The target is a DUF1801 domain-containing protein from Telluribacter, possibly a single domain of it.

Target sequence: METTPYEYIEKQNPHVRGILFTMLGVIQTADEGISCRMNWGIPFFYFRGSSWCYLAFVKKWNCVEIGFTRGHLLPNNSGILLDRGRNTVRSIAFSSLQDFYSREEAVREVIQEALLLDISDTNYRPQIPR

Starting antibody Fv, numbered sequentially along each chain: VH: QVQLQESGAELVRPGASVKLSCKASGYSKVSGRLNWVKQRPGQGLEWIGNIDAGDGETNYNQKFKDKATLTVDKSSNTAYIQLSSPTSEDSAVYYCTRRYSGLQYWGQGTTLTVSA VL: DIQLTQSPALMSASPGEKVTMTCSASSSNASIYWYQQKPRSSPKPWIYLAPLLRSGVPARFSGSGSGTSYSLTISSMEAEDAATYYCQQILKKPKTFGGGTKLELK

Backbone model:
Amino acid sequence: METTPYEYIEKQNPHVRGILFTMLGVIQTADEGISCRMNWGIPFFYFRGSSWCYLAFVKKWNCVEIGFTRGHLLPNNSGILLDRGRNTVRSIAFSSLQDFYSREEAVREVIQEALLLDISDTNYRPQIPR
Amino acid sequence: QVQLQESGAELVRPGASVKLSCKASGYSKVSGRLNWVKQRPGQGLEWIGNIDAGDGETNYNQKFKDKATLTVDKSSNTAYIQLSSPTSEDSAVYYCTRRYSGLQYWGQGTTLTVSA
Amino acid sequence: DIQLTQSPALMSASPGEKVTMTCSASSSNASIYWYQQKPRSSPKPWIYLAPLLRSGVPARFSGSGSGTSYSLTISSMEAEDAATYYCQQILKKPKTFGGGTKLELK
């Protein structure tokens, strides 16, 4: 039996489950072309055939994270993207649902910018600084 | 902002095909889908299907697959629903809807009356 | 298909009363949206993704739930809240609505 994203969420403690469930919905409803399946033991999200972010509880930081696989290309205008010493991945961390509610517009903007990267990447040559 | 403007009320005879429209404006991305929802008088809401404004790809609720045909005119950002062989069961308000960045937007609705 | 069951189908509340209505999904769904509909009007987006209020929705409204069980609560009923409330799931096709809860002013 394959573990589903919902089964992954249900395995977490109640506080974490609530955050994960809400963020799953936020990501999946951002565009009708988004799909979600398990990869590397956590929910990954796909758009136009490629993964673009994941959702996980990160024990090291004791928080839920949305990790953007090409996050280094995102403008981070609101400053909510964390690099945590990584070259390409950037993430948004949530210790509570209040962390999302207070930053909802910024979180949704980052998601939209990440989807635009995948549109450009799949249909055009790699972008060079212009 | 996102706006959905639907065509005006229609009165048709049974069997006379009818086509309703929904013009979308106020957003910068083309990747969205326009959904159609039916509501009979005094009753609940039913999702009919949707159509991609960019490439015309459709998804239908199986219940409506033989009743409704969804099309789009890309140049005018207008989606259409055509109802075949209307009966009194098709008398309803038809809404177009769209999700943009997680938020739902609804048109004002088009009332279709199929005379008895 | 995901079936959404709303309860109760009809309820009444006096001004100032707390109101709670429910939406139960036949399987887990992270995409529950709520709509308020008044007569002769289109449904208005009201609550999305369980707890989030659409802009302009009074703070007396709240949404909650996860998995298969969701609720909409009005902390203190006002006359303008009399309406029919629908829940919807939008991720699995066909997209489906609950049957609605009609809330009347007592």

All structures and binding changes described here are predictions of a computational model, not experimental observations.

The first candidate carries VH R33→N, which, per the model, probably impairs recognition of the target. In CDR-H1, R33 rests against E32 in a target loop. Asparagine is shorter and uncharged, and the model cannot place this variant reliably, so its contacts are unknown. The lost reach may be the problem. The starting design remains the parent.

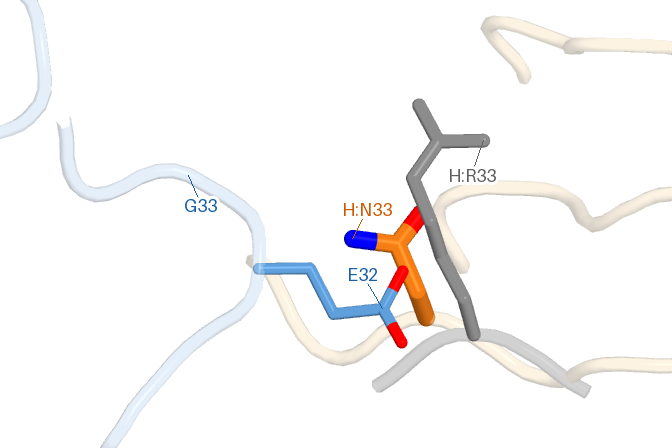
VH R33→N near target E32 and G33, with the old side chain in gray, the new one in orange and target residues in blue. These views use one predicted model apiece and draw its polar contacts as dashes; the discussion ignores those that don't recur across predictions.

With VH R33→Y and VL L52→F, the predicted grip on the target is tighter than before. VH Y33 lies against target E32 as the arginine did, suggesting that a large side chain can serve here without a positive charge. In CDR-L2, L52 contacts target F100, Y101 and E104, while F52 contacts F100, Y101 and T22. A phenyl ring plausibly suits that aromatic patch, though the gain cannot be assigned to either substitution alone. Both enter the parent.

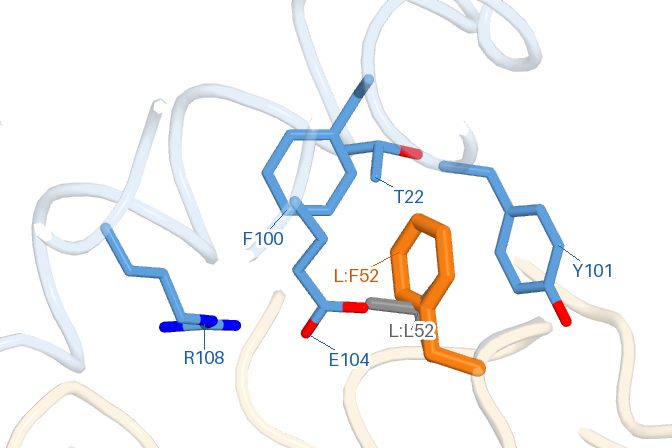
VL L52→F with target T22, F100, Y101, E104 and R108.

The VL L91→N variant should bind the target much less tightly than the parent. L91, in CDR-L3, sits against Q28 and T29 of a target helix. Asparagine is similar in size but polar, and the variant has no dependable docked structure. Although both target residues are polar, it is probably their carbon atoms that leucine covers. Leucine stays.

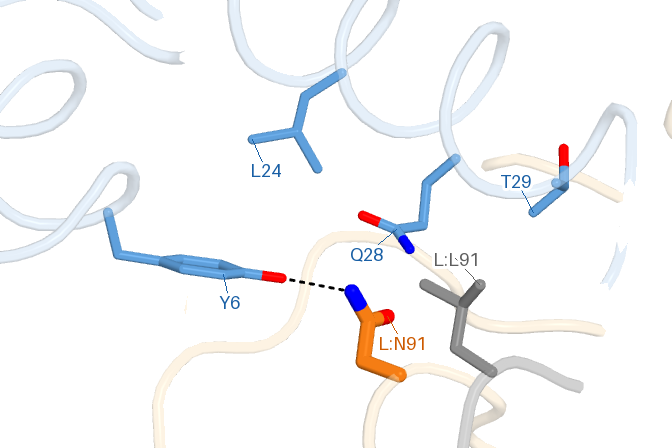
VL L91→N with target Y6, L24, Q28 and T29.

Under VH S101→Y, VL L49→Y and VL F52→I, predicted binding is severely impaired. In the parent, S101 of CDR-H3 hydrogen-bonds through its backbone to target R108 and touches Q112. In CDR-L2, L49 lies over target G25 and V26, and F52 meets the aromatic patch. The new tyrosines may crowd close-fitting sites, and isoleucine gives up a ring, but with the placement uncertain these effects cannot be separated. None is kept.

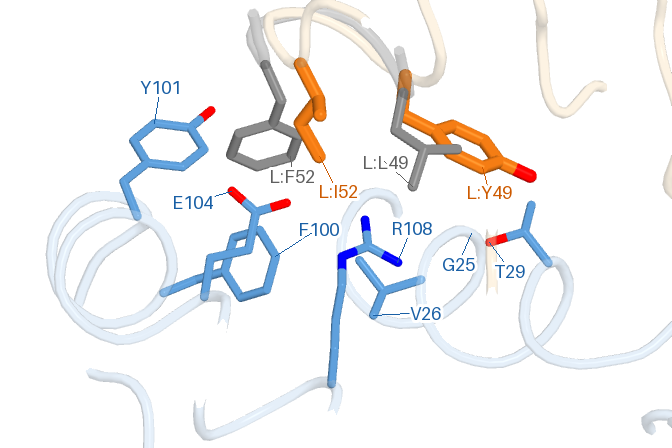
VL L49→Y and VL F52→I with target G25, V26, T29, F100, Y101, E104 and R108.

For VL Y48→W, the model's call is that binding is sharply down. Y48 is a framework residue, yet it hydrogen-bonds to target E104. Tryptophan remains aromatic but is bulkier and lacks the hydroxyl, and no trustworthy complex emerges. The likely lesson is that this site needs tyrosine's particular shape and hydrogen-bond donor. The parent is unchanged.

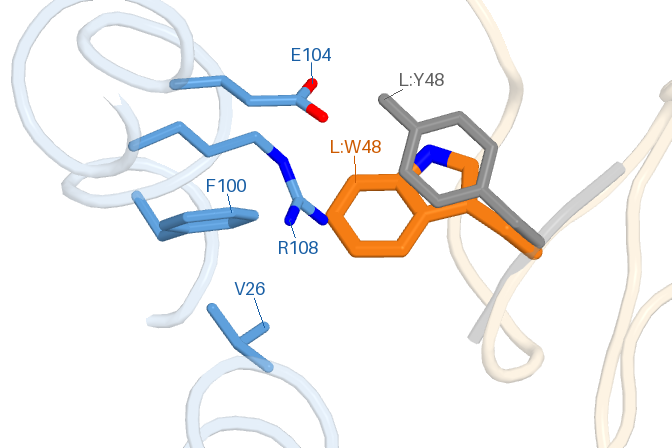
VL Y48→W, with the variant laid onto the parent's pose, near target V26, F100, E104 and R108.

With VH K29→I and VH S101→H applied, binding is presumably reduced. K29, in CDR-H1, only grazes target L116 and I119, which might seem good neighbors for isoleucine. Histidine, meanwhile, puts a ring where serine fits beside target R108 and Q112. The binding mode becomes uncertain. This second loss with a large residue at VH 101 hints at limited room, though neither candidate isolates that position. Both substitutions are dropped.

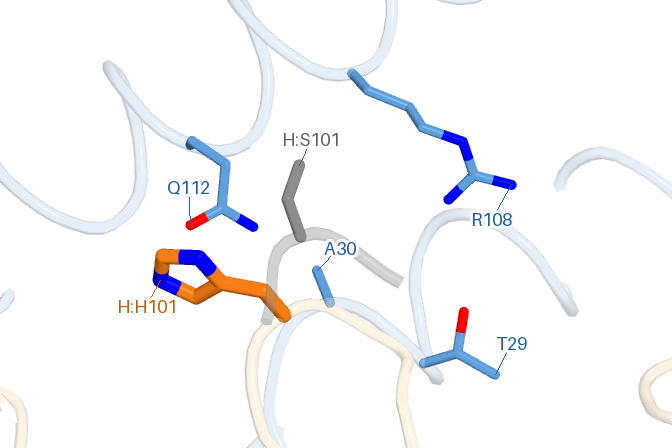
VH S101→H with target T29, A30, R108 and Q112.

Per the model, VH Y33→E together with VH G102→K probably impairs recognition severely. Y33 rests against target E32, and G102, in CDR-H3, makes faint contact with target T29, A30 and R108. The variant cannot be docked with confidence. Judging from the parent, glutamate would face another glutamate and a long lysine would approach an arginine, so either could bring repulsion. Neither is carried forward.

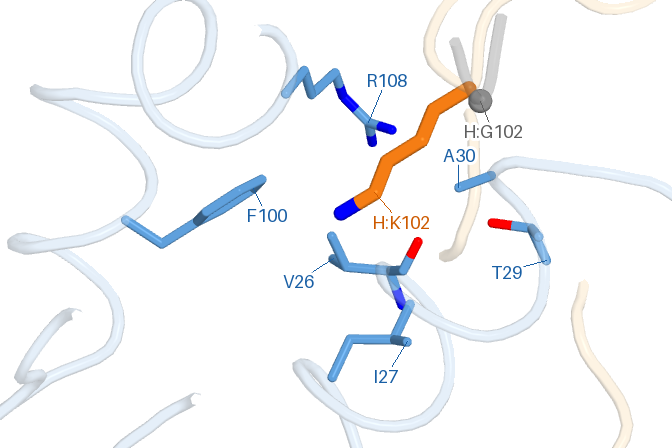
VH G102→K, with the variant laid onto the parent's pose, near target V26, T29, A30 and R108.

The VH G102→S variant's computed grip is far tighter than before. Where glycine only skims the surface, serine nestles against target T29 and hydrogen-bonds to it, both backbone to backbone and through a side chain. Its neighbors engage too: VH S101 gains a backbone-to-backbone hydrogen bond with target A30, and VH Y100 meets target Q112. A small hydroxyl side chain appears to fill the gap and seat CDR-H3 against the end of the target helix. This candidate becomes the parent.

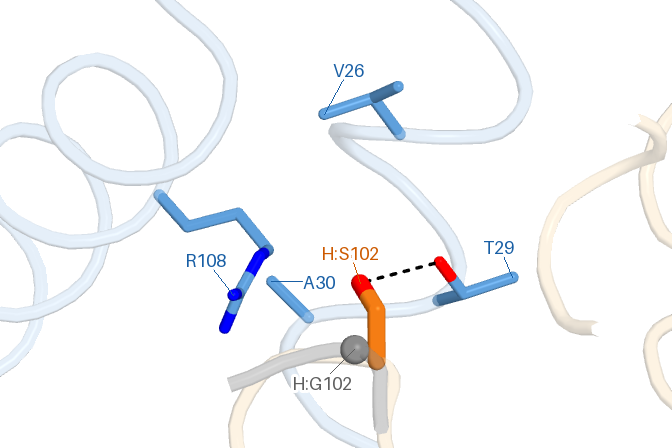
VH G102→S with target V26, T29, A30 and R108.

The variant with VH S31→A and VL F52→R should bind much less tightly than the parent. S31, in CDR-H1, hydrogen-bonds to target D31 through both backbone and side chain, whereas alanine merely brushes target R48. VL R52 forms a salt bridge with target E104, but gives up the contacts with F100 and Y101 and comes near the like-charged R108. VL Y48 also loses its bond to E104, while VH V30 leaves target L115 and VL L91 leaves target T29. The new salt bridge apparently cannot repay these losses, and the parent stands.

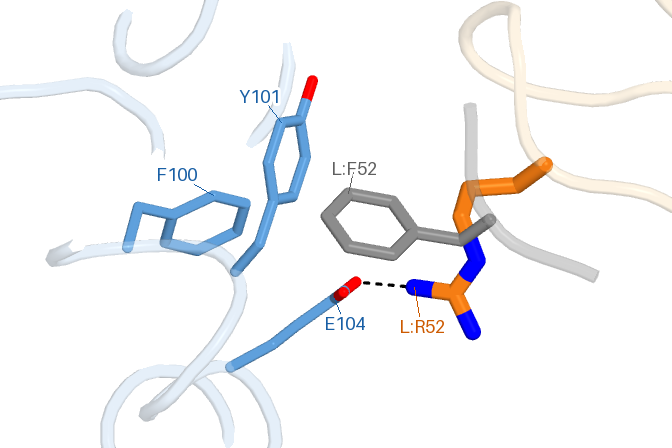
VL F52→R with target F100, Y101 and E104.

Under VL L91→S, predicted binding is heavily impaired. Serine is too short to cover target Q28 and T29 as leucine does, and the model finds no convincing arrangement for the complex. Asparagine and serine have each now fared poorly as lone substitutions, which points to a need for nonpolar bulk here. L91 is retained.

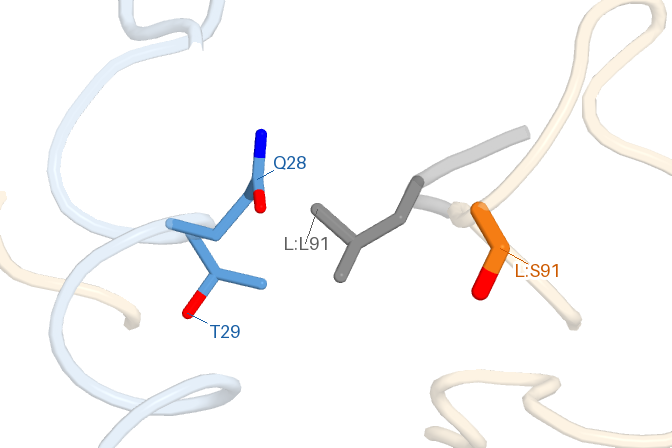
VL L91→S with target Q28 and T29.

For VH S101→D, VH S102→D and VL L91→T, the computed call is that binding is far down. The parent's serines hydrogen-bond to target T29, A30 and R108, and L91 covers target Q28 and T29. Aspartate might be expected to pair with R108, but the variant has no reliable pose. Adjacent carboxylates may be costly to bury against the target's backbone carbonyls, and threonine again removes nonpolar bulk from VL 91. All are discarded.

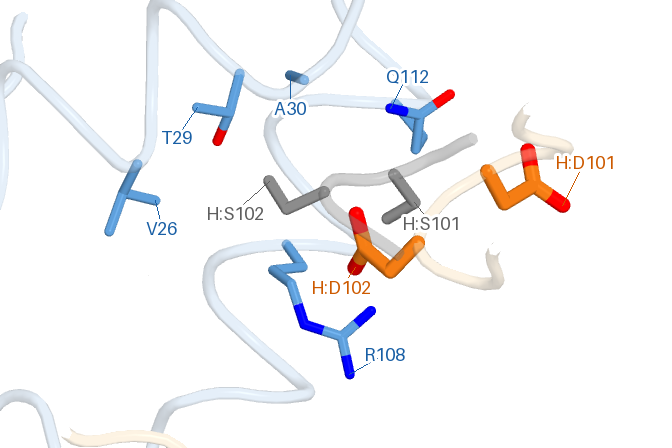
VH S101→D and VH S102→D, with the variant laid onto the parent's pose, near target V26, T29, A30, R108 and Q112.

With VH S101→T, VL A30→G and VL P51→N applied, binding is presumably much reduced. VH T101 keeps the backbone bond to target A30 and the contact with Q112, but loses serine's hydrogen bonds to R108. In CDR-L1, G30 trades alanine's contact with target F21 for a backbone bond to target Y6. In CDR-L2, N51 fails to hold even proline's light touch on target Y101. Elsewhere, VH Y100 leaves target Q112, VL S66 leaves target F21, and VL Y48 loses its bond to target E104. Even an extra methyl at VH 101 may be unwelcome, but the losses are too widespread to blame on one substitution. The parent is kept.

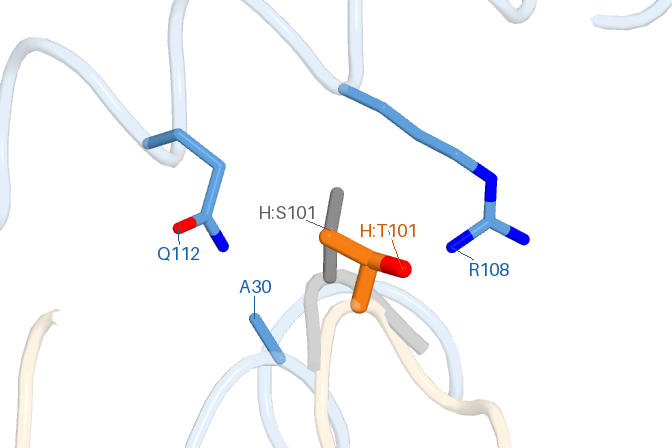
VH S101→T with target A30, R108 and Q112.

Per the model, VH S31→G with VH Y100→L probably weakens recognition greatly. G31 makes no lasting target contact, so the hydrogen bonds to target D31 disappear. In CDR-H3, L100 only skims target A30, where tyrosine lay against Q112. VH V30 again loses target L115, as it did in the candidate carrying VH A31. This suggests that serine's hold on D31 helps position its neighbor, though both candidates include another change. Neither substitution is adopted.

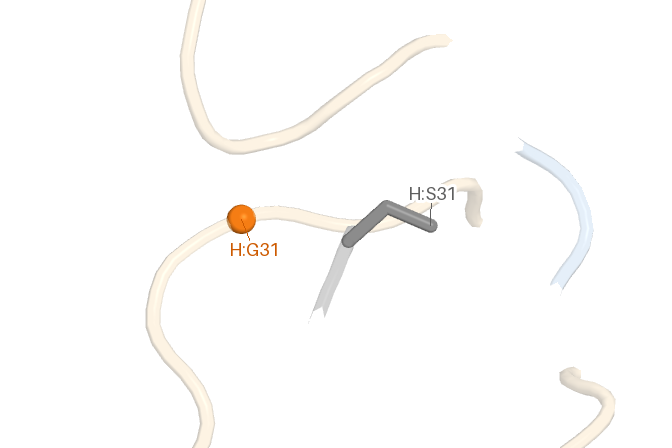
VH S31→G, with the parent laid onto the variant's pose and no target residue close enough to be drawn.

With VH V30→T and VL I90→V, the modelled grip is tighter than before. In CDR-H1, V30 contacts target D31, F47, L115 and I119. Threonine has nearly the same shape and keeps L115 and I119, adding a hydrogen bond to D31 while letting go of F47. In CDR-L3, the shorter V90 retains only a slight touch on target T29, against which isoleucine rested. The new hydrogen bond is a plausible source of the gain, but it is not tested alone. Both substitutions join the parent.

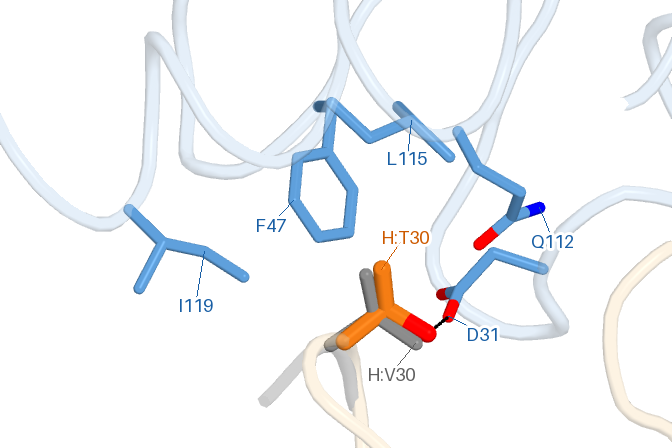
VH V30→T with target D31, F47, Q112, L115 and I119.

The variant with VL S28→R and VL Y48→L should bind far less tightly than the parent. S28, in CDR-L1, touches target Y6, while Y48 lies against target E104 and hydrogen-bonds to it. The model gives no secure placement, so what the long, charged arginine does is unknown. Leucine cannot supply the bond to E104, which fits the earlier loss with tryptophan. The parent stays as it is.

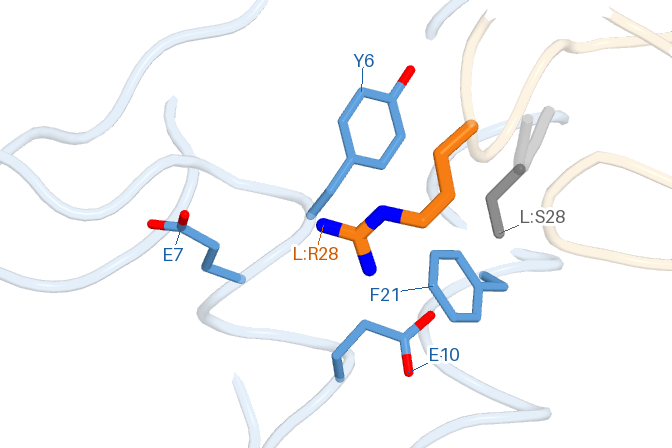
VL S28→R with target Y6, E7, E10 and F21.

Under VH T30→P, VH L34→I and VL N29→L, predicted binding is improved. VH P30 gives up threonine's hydrogen bond to target D31 and its contact with I119. Instead it fits against target D31, F47 and L115, with a backbone hydrogen bond to R48, and VH S31 now reaches F47 as well. Proline may help by stiffening CDR-H1 against this partly nonpolar surface. VH 34 has no persistent target contact before or after. VL L29 grazes target Y6, where asparagine grazed Y6 and F21, while VL S28 loses Y6 and VL A30 and S66 lose F21. These contacts do not reveal what VH I34 or VL L29 contributes. All three substitutions are kept.

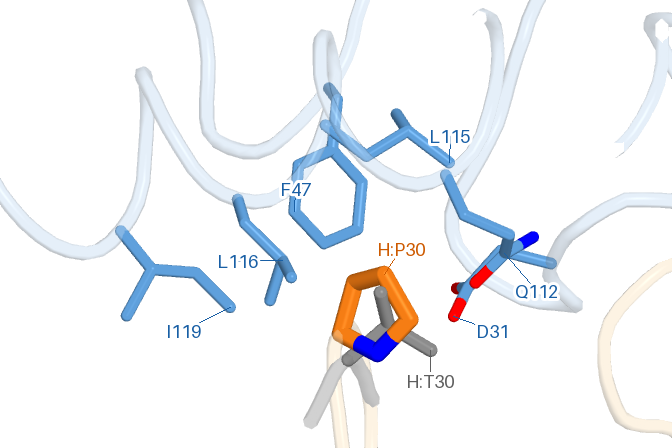
VH T30→P with target D31, F47, Q112, L115, L116 and I119.

This last parent is the best design overall, with a confidently modelled interface and predicted binding far better than at the start. It carries VH V30→P, R33→Y, L34→I and G102→S, along with VL N29→L, L52→F and I90→V.

Final sequence: VH: QVQLQESGAELVRPGASVKLSCKASGYSKPSGYINWVKQRPGQGLEWIGNIDAGDGETNYNQKFKDKATLTVDKSSNTAYIQLSSPTSEDSAVYYCTRRYSSLQYWGQGTTLTVSA VL: DIQLTQSPALMSASPGEKVTMTCSASSSLASIYWYQQKPRSSPKPWIYLAPFLRSGVPARFSGSGSGTSYSLTISSMEAEDAATYYCQQVLKKPKTFGGGTKLELK

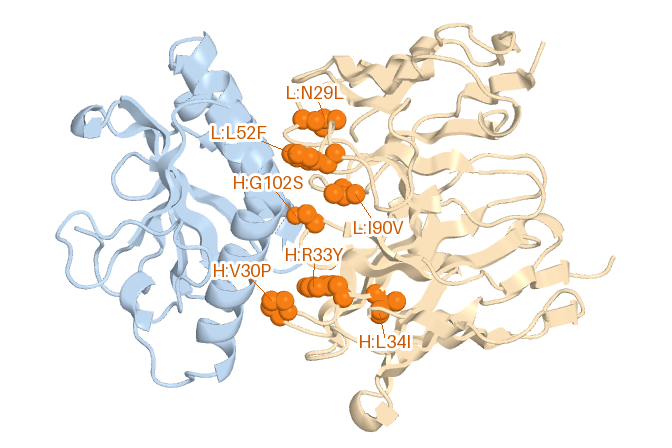
The whole final complex, with the target in pale blue, the binder in pale orange and side chains that differ from the start as orange spheres.

The predictions favor a binder that closely grips the target's helix end at T29 and A30 and the adjoining loop at D31 and E32. Serine at VH 102 is the clearest gain, hydrogen-bonding to target T29 and, in the final model, to the V26 backbone. Serine is also favored at VH 101, against target A30 and R108, and at VH 31, against target D31. Target E32 is met by salt bridges from VH R99 and VL K95 and by hydrogen bonds from VH N35 and N50, none of which was varied. Beside it, VH 33 appears to suit a large residue such as tyrosine.

Around this polar center, the model prefers leucine at VL 91 over target Q28 and T29, tyrosine at VL 48 for target E104, and phenylalanine at VL 52 against target F100 and Y101. A compact residue, threonine or proline, suits VH 30 near target L115. Contacts with target Y6 and F21 seem more expendable.

The predictions most directly discourage polar replacements at VL 91 and tryptophan at VL 48. With less certainty, because the changes came in combinations, they also disfavor enlarging VH 101, placing charge at VH 102, removing the hydroxyl at VH 31 or VL 48, putting an acid opposite target E32, and trading the ring at VL 52 for a salt bridge.